Recognition of a putative pre-16S rRNA nuclease by a helical minibinder

The starting design was a 79-residue minibinder whose first and fourth helices lay against a putative pre-16S rRNA nuclease from unclassified Candidatus Saccharibacteria. Nothing was assayed: all structures and effects on binding were model predictions.

Target sequence: MIRIVMILAIDWGKKRMGCARADARARLPEPFGSFVHDDDIFQQIRSTVKAQQVGIIVVGLPRNMSGEETRQSREVRRFVAELKNQLQCPIVLQDETLTSHYTGELRQRFPHADTDSLAATLILGDYLQSI

Starting binder: SEEIERMLEEVVRVYRENPLALGEEEIELLRRIAEMADLSEEERERANRAVQRMMMAKQNGEEDEYHKQFMILLRLFSQ

A model of the two together, with the target as the first chain:
Amino acid sequence: MIRIVMILAIDWGKKRMGCARADARARLPEPFGSFVHDDDIFQQIRSTVKAQQVGIIVVGLPRNMSGEETRQSREVRRFVAELKNQLQCPIVLQDETLTSHYTGELRQRFPHADTDSLAATLILGDYLQSI
Amino acid sequence: SEEIERMLEEVVRVYRENPLALGEEEIELLRRIAEMADLSEEERERANRAVQRMMMAKQNGEEDEYHKQFMILLRLFSQ
Repeated sequence: MIRIVMILAIDWGKKRMGCARADARARLPEPFGSFVHDDDIFQQIRSTVKAQQVGIIVVGLPRNMSGEETRQSREVRRFVAELKNQLQCPIVLQDETLTSHYTGELRQRFPHADTDSLAATLILGDYLQSI
Repeated sequence: SEEIERMLEEVVRVYRENPLALGEEEIELLRRIAEMADLSEEERERANRAVQRMMMAKQNGEEDEYHKQFMILLRLFSQ
């Protein structure tokens, strides 16, 4: 059997991070909870990567309406640099869409998912469309 | 086919151990899978382009593009 690659998406936040997951063959991602962004964040991600057999991590990169990076984008890049020091798993950036109106549509599909995990689901949806 | 499965599993194994360590041997395996797999002409062209883009991305240090092209190949070969 050909092995499946699990993809984990992260919506970075200063206080919390949302997660979503999808098999590389999936058309649709699913929300996968959230983390508190505290001193244990890298261990929490490492544990999740191991438990879910994650083959690649996708981290959202926010951009303004002009497509330019922001202060938050620089914080994301620093976080990703450190995550790369902590993990062997490939980590890639995915430009985020600027509107959140898709969250309402995802809320209907996943009525019990938290807002952070829905944001990560949007990021992963965009990534899946690009592959 | 059992042979295609073994070749893909070997490439994925190397990728999981060290993603940027896919060398000439693994690239040749990907090319062979693209030729042997039951793909449409359009799908085969997409696979060949993805291998080429993956190699160029590695040469240019474009890690995100490299991983993206590998994911494209996995989806094409796993359908």

Helix 1 ran beside the target's N-terminal M1 and I2. On helix 4, H67 and M71 covered a nonpolar patch including target V5, I56 and P90, while R75 hydrogen-bonded to the backbone of target A24, A26, L128 and I131. This design was the first baseline.

The first design combined E63L and R75E and was predicted to destabilize the complex greatly. E63 had formed a salt bridge with target K84, and both that pairing and the bonds of R75 depended on the original side chains. No reliable binding arrangement emerged.

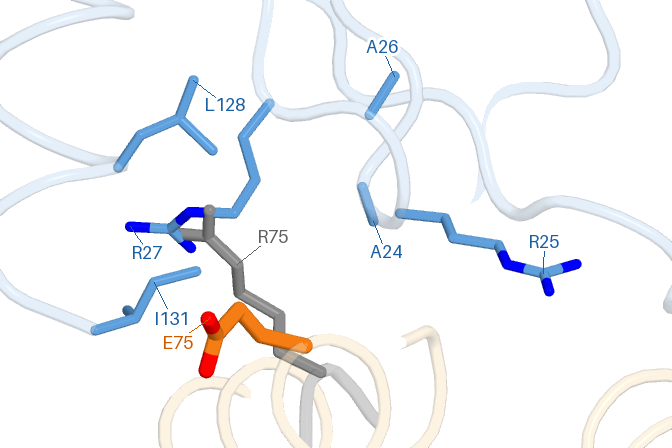
R75E near target A24–R27, L128 and I131, with the old side chain gray, the new one orange and target residues blue. These views use one predicted model apiece and draw its polar contacts as dashes; the discussion ignores those that don't recur across predictions.

R75D alone was also predicted to be strongly destabilizing, leaving the binder's placement uncertain. Arginine can donate hydrogen bonds to backbone carbonyls, whereas aspartate is short and negatively charged. The site probably needed a long donor.

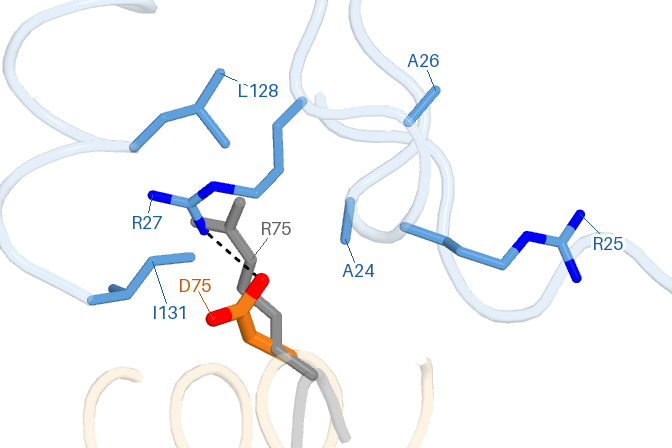
R75D near target A24–R27, L128 and I131.

With E5I, R16S and R75G together, predicted stability fell sharply and no convincing pose remained. E5 had bonded to the backbone of target M1, and R16 had only grazed target Q53–G55. Glycine removed the side chain at 75, a plausible but unisolated cause.

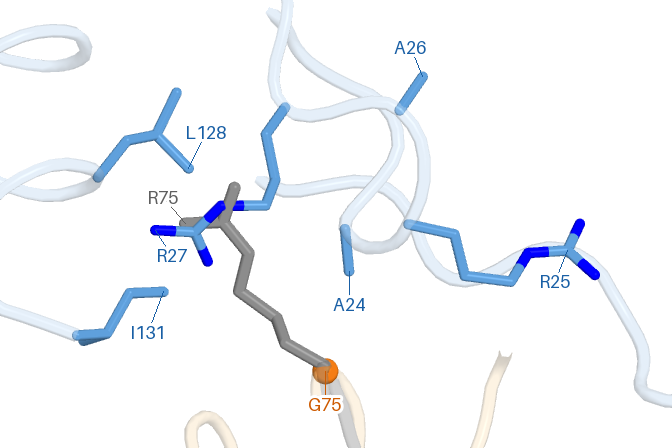
R75G near target A24–R27, L128 and I131.

E5D, K68G and R75E were likewise predicted to destabilize the complex severely. They shortened the side chain by target M1, removed the one against target S130 and again made position 75 acidic. The binder could not be placed with confidence.

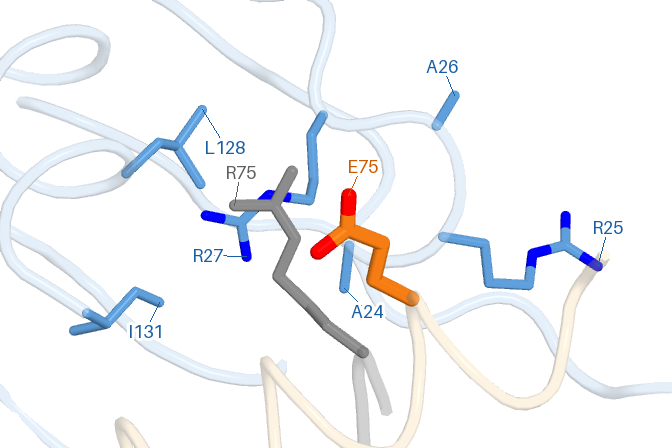
R75E near target A24–R27, L128 and I131.

A design carrying Y15H, R16F and L74M brought a large predicted destabilization. Y15 had rested on target P90 and L74 on target V5. Reshaping these nonpolar contacts may have spoiled the fit, but no dependable pose was available to show it.

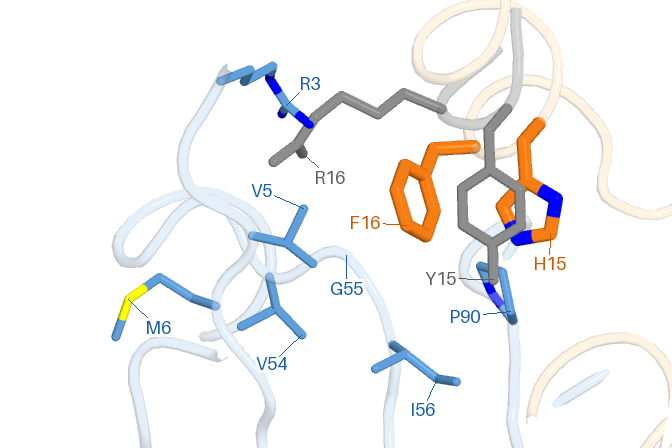
R16F and Y15H near target R3, V5, V54–I56 and P90.

P19G, D38P and Y66F were predicted to destabilize the complex heavily, again without a settled pose. Only P19 had steadily touched the target, at P90. Glycine may have loosened that loop, or the other mutations may have disturbed the binder's fold.

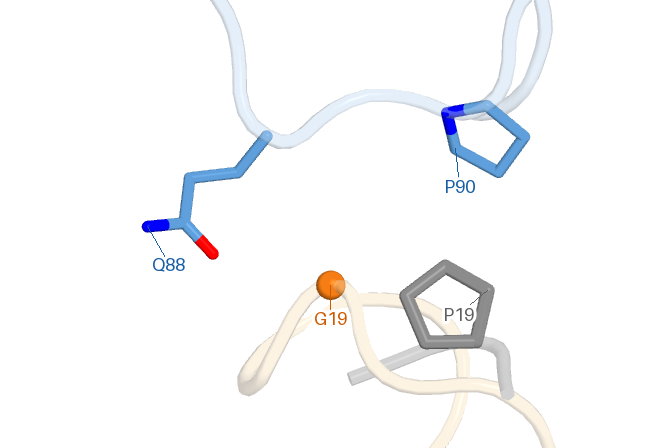
P19G, overlaid on the earlier design's pose, near target Q88 and P90.

The pair R16M and H67A was predicted to stabilize the complex and gave a new baseline. Methionine lay against target R3, V5, Q53 and G55, perhaps because an uncharged chain sat more easily beside R3. Alanine kept target I56 and P90 but gave up V92, and binder E9 gained a salt bridge to target R3. Neither mutation was tested alone.

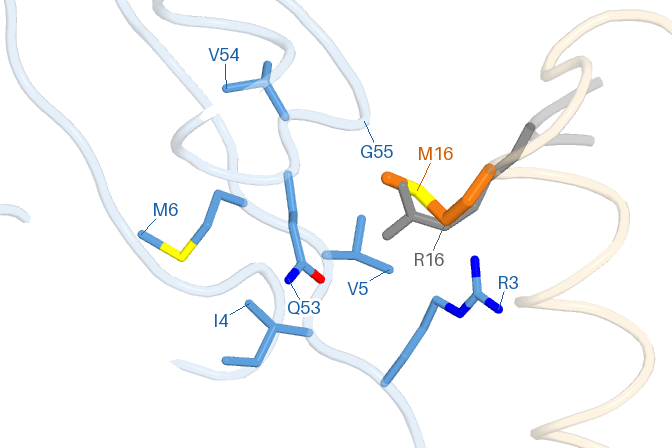
R16M near target R3–M6 and Q53–G55.

For Y15V, K68M and R75V, the prediction was a far less stable complex. In the baseline, Y15 bonded to the backbone of target G55, while K68 and R75 flanked target I131. None of the new side chains could donate such a bond, and the pose became indeterminate.

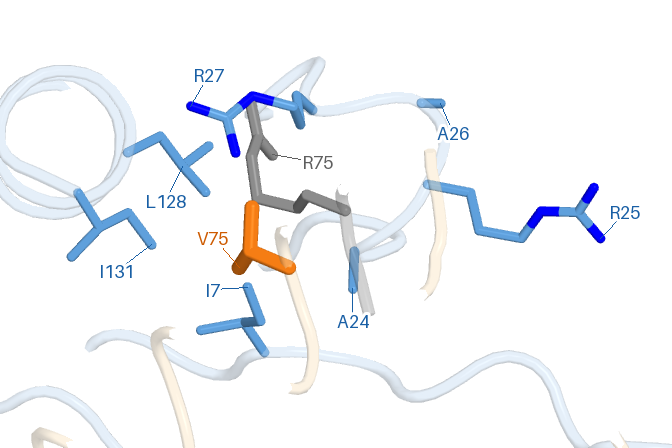
R75V near target I7, A24–R27, L128 and I131.

R13E, L29K and M36R together were predicted to stabilize the complex and were carried forward. R13 had lain against the like-charged target R3; glutamate formed a salt bridge there as binder E9 gave up its own. Charge complementarity was the likeliest explanation, although positions 29 and 36, away from the interface, may have contributed.

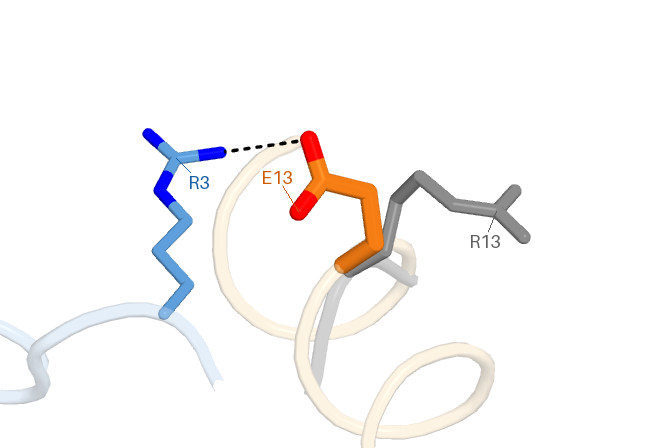
R13E beside target R3.

Predicted stability dropped steeply with E13F, M71Q and I72L. The mutations removed the new salt bridge, put a polar amide where M71 had met target V5, I7 and I56, and altered the side chain against target I131. No trustworthy pose was found.

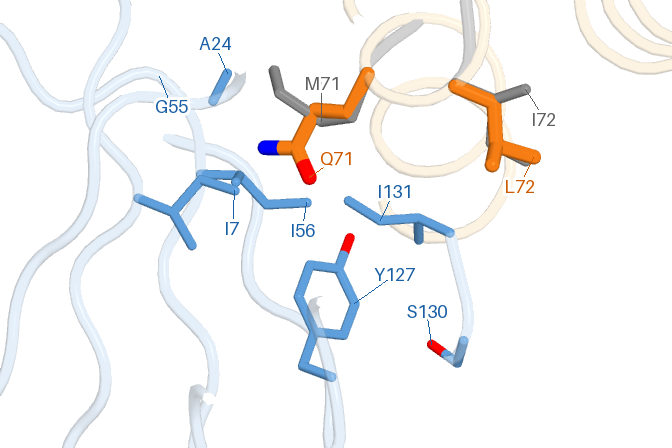
M71Q and I72L, overlaid on the earlier design's pose, near target I7, A24, G55, I56, Y127, S130 and I131.

E63K with M71H was predicted to destabilize the complex markedly. Position 63 lost only a marginal contact with target P90. Histidine retained target I7 and I56 but lost V5, and R75 exchanged its bonds to target A24 and A26 for one to I131. A rigid, polar ring probably suited this hydrophobic patch less well than methionine.

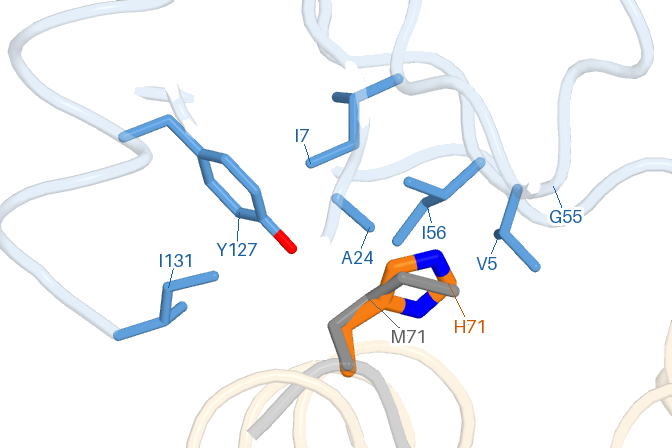
M71H near target V5, I7, A24, G55, I56, Y127 and I131.

The combination E5Y, Y15R and S78H was predicted to be highly destabilizing and yielded no credible pose. E5 had only brushed target I2, but Y15 had bonded to target G55 and S78 had rested on target R25. Losing the tyrosine ring may have mattered, though the effects could not be separated.

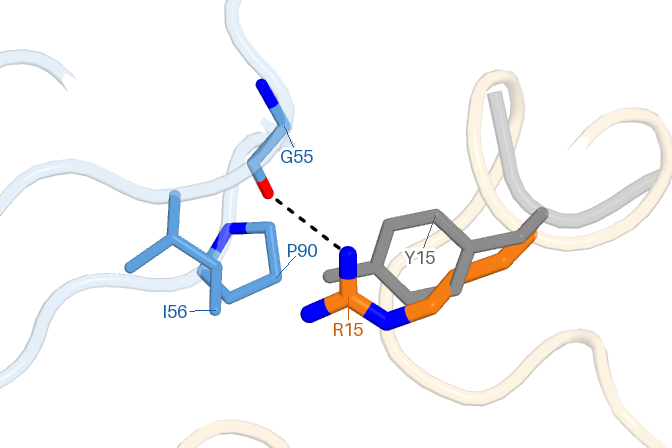
Y15R near target G55, I56 and P90.

M16Q, K68I and S78W were predicted to destabilize the complex substantially. Glutamine bonded to the backbone of target I4 but lost V5, Q53 and G55. Isoleucine touched target V92 instead of I131, and tryptophan added target A24. Meanwhile binder L8 and E9 left the target's N-terminus, suggesting that local gains came at the expense of seating helix 1.

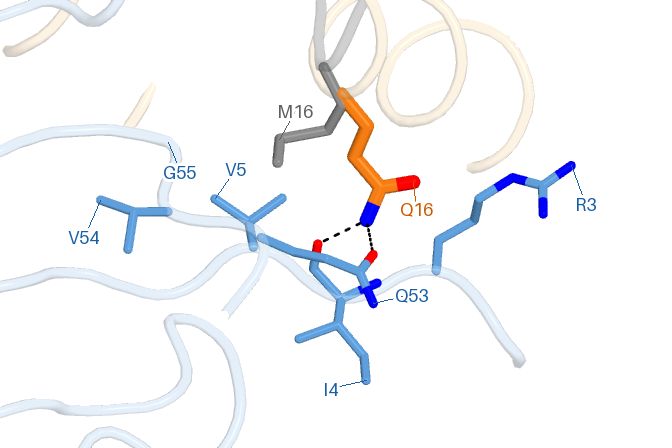
M16Q near target R3–V5 and Q53–G55.

The single mutation K68H was predicted to stabilize the complex and entered the baseline. Lysine had leaned on target I131; histidine lay against target Y127 and S130 and hydrogen-bonded to Y127. A compact polar ring apparently suited these hydroxyl-bearing residues. Binder R46 also bonded to the backbone of target S130, and M71 reached I131. R75 lost its bonds to target A24 and A26, so those particular bonds seemed dispensable.

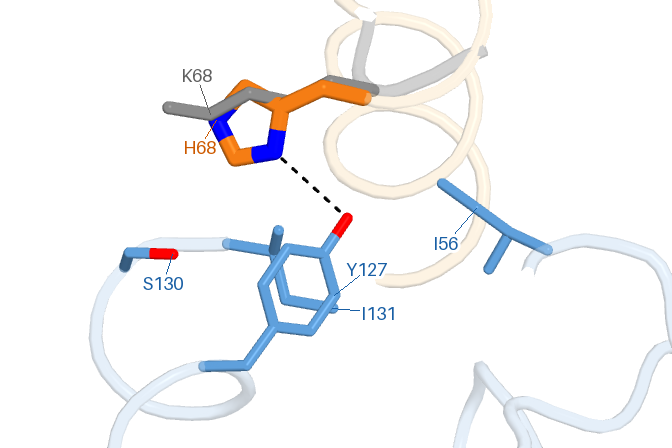
K68H near target I56, Y127, S130 and I131.

M16G, D64S and L74Y were jointly predicted to stabilize the complex further and were retained. Leucine had touched only target V5; tyrosine also reached A24 and R25 and bonded to the backbone of R3 and V5, as a ring tipped with a hydroxyl can. Serine bonded to the backbone of target I91. Glycine traded methionine's packing for a main-chain bond to target R3, possibly letting the helix approach more closely.

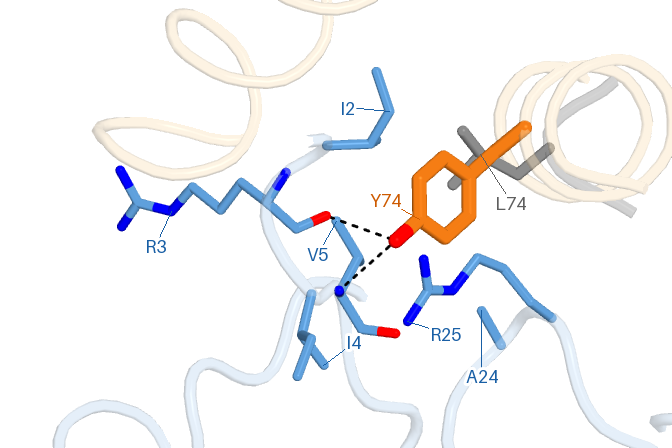
L74Y near target I2–V5, A24 and R25.

A67F with Y74L produced a large predicted destabilization. Leucine kept only target V5, phenylalanine kept target P90 but lost I56, and helix 1 shed several contacts. The result was consistent with an anchoring role for Y74, though crowding at 67 could also explain it.

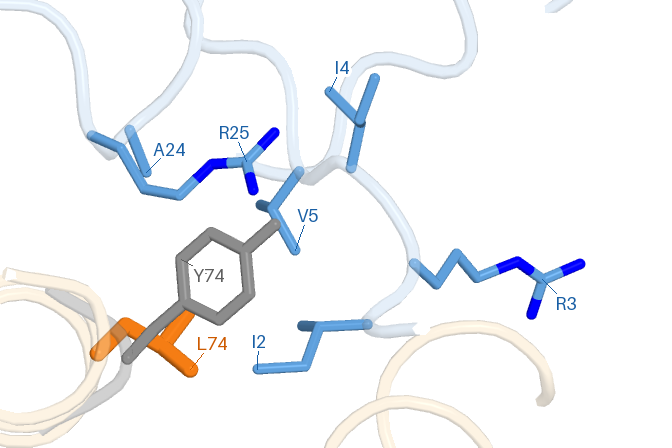
Y74L near target I2–V5, A24 and R25.

The best design therefore carried R13E, R16G, L29K, M36R, D64S, H67A, K68H and L74Y. It had a confidently modelled interface and was predicted to form a far more stable complex than the starting design.

Final binder: SEEIERMLEEVVEVYGENPLALGEEEIEKLRRIAERADLSEEERERANRAVQRMMMAKQNGEESEYAHQFMILYRLFSQ

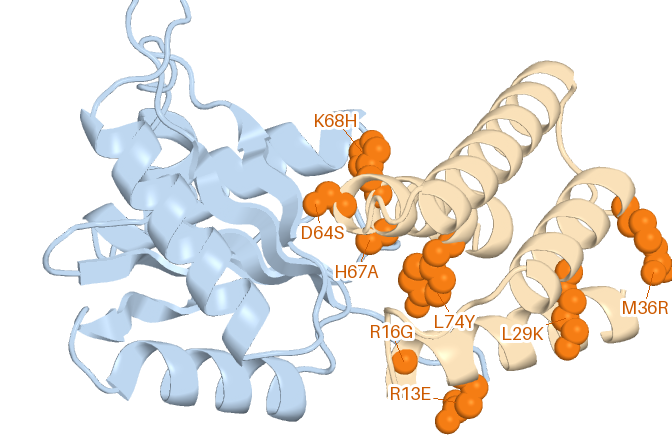
The final complex, with the target pale blue, the binder pale orange and side chains that differ from the start as orange spheres.

For this target, the predictions favored a nonpolar center with hydrogen bonds around its edge. On helix 4, that meant methionine at 71 over target V5 and I56, histidine at 68 beside target Y127, and arginine at 75 by the target's C-terminus. Tyrosine at 74 and small residues at 64 and 67 were also favored, although only tested alongside other mutations. On helix 1, the preferred arrangement had L8 and V12 against target I2, an acid at 13 facing target R3, tyrosine at 15 by target G55, and methionine or glycine at 16. The predictions argued most directly against an acid at 75 and, less conclusively, against other replacements there, polar residues at 71, bulk at 67 and loss of Y15.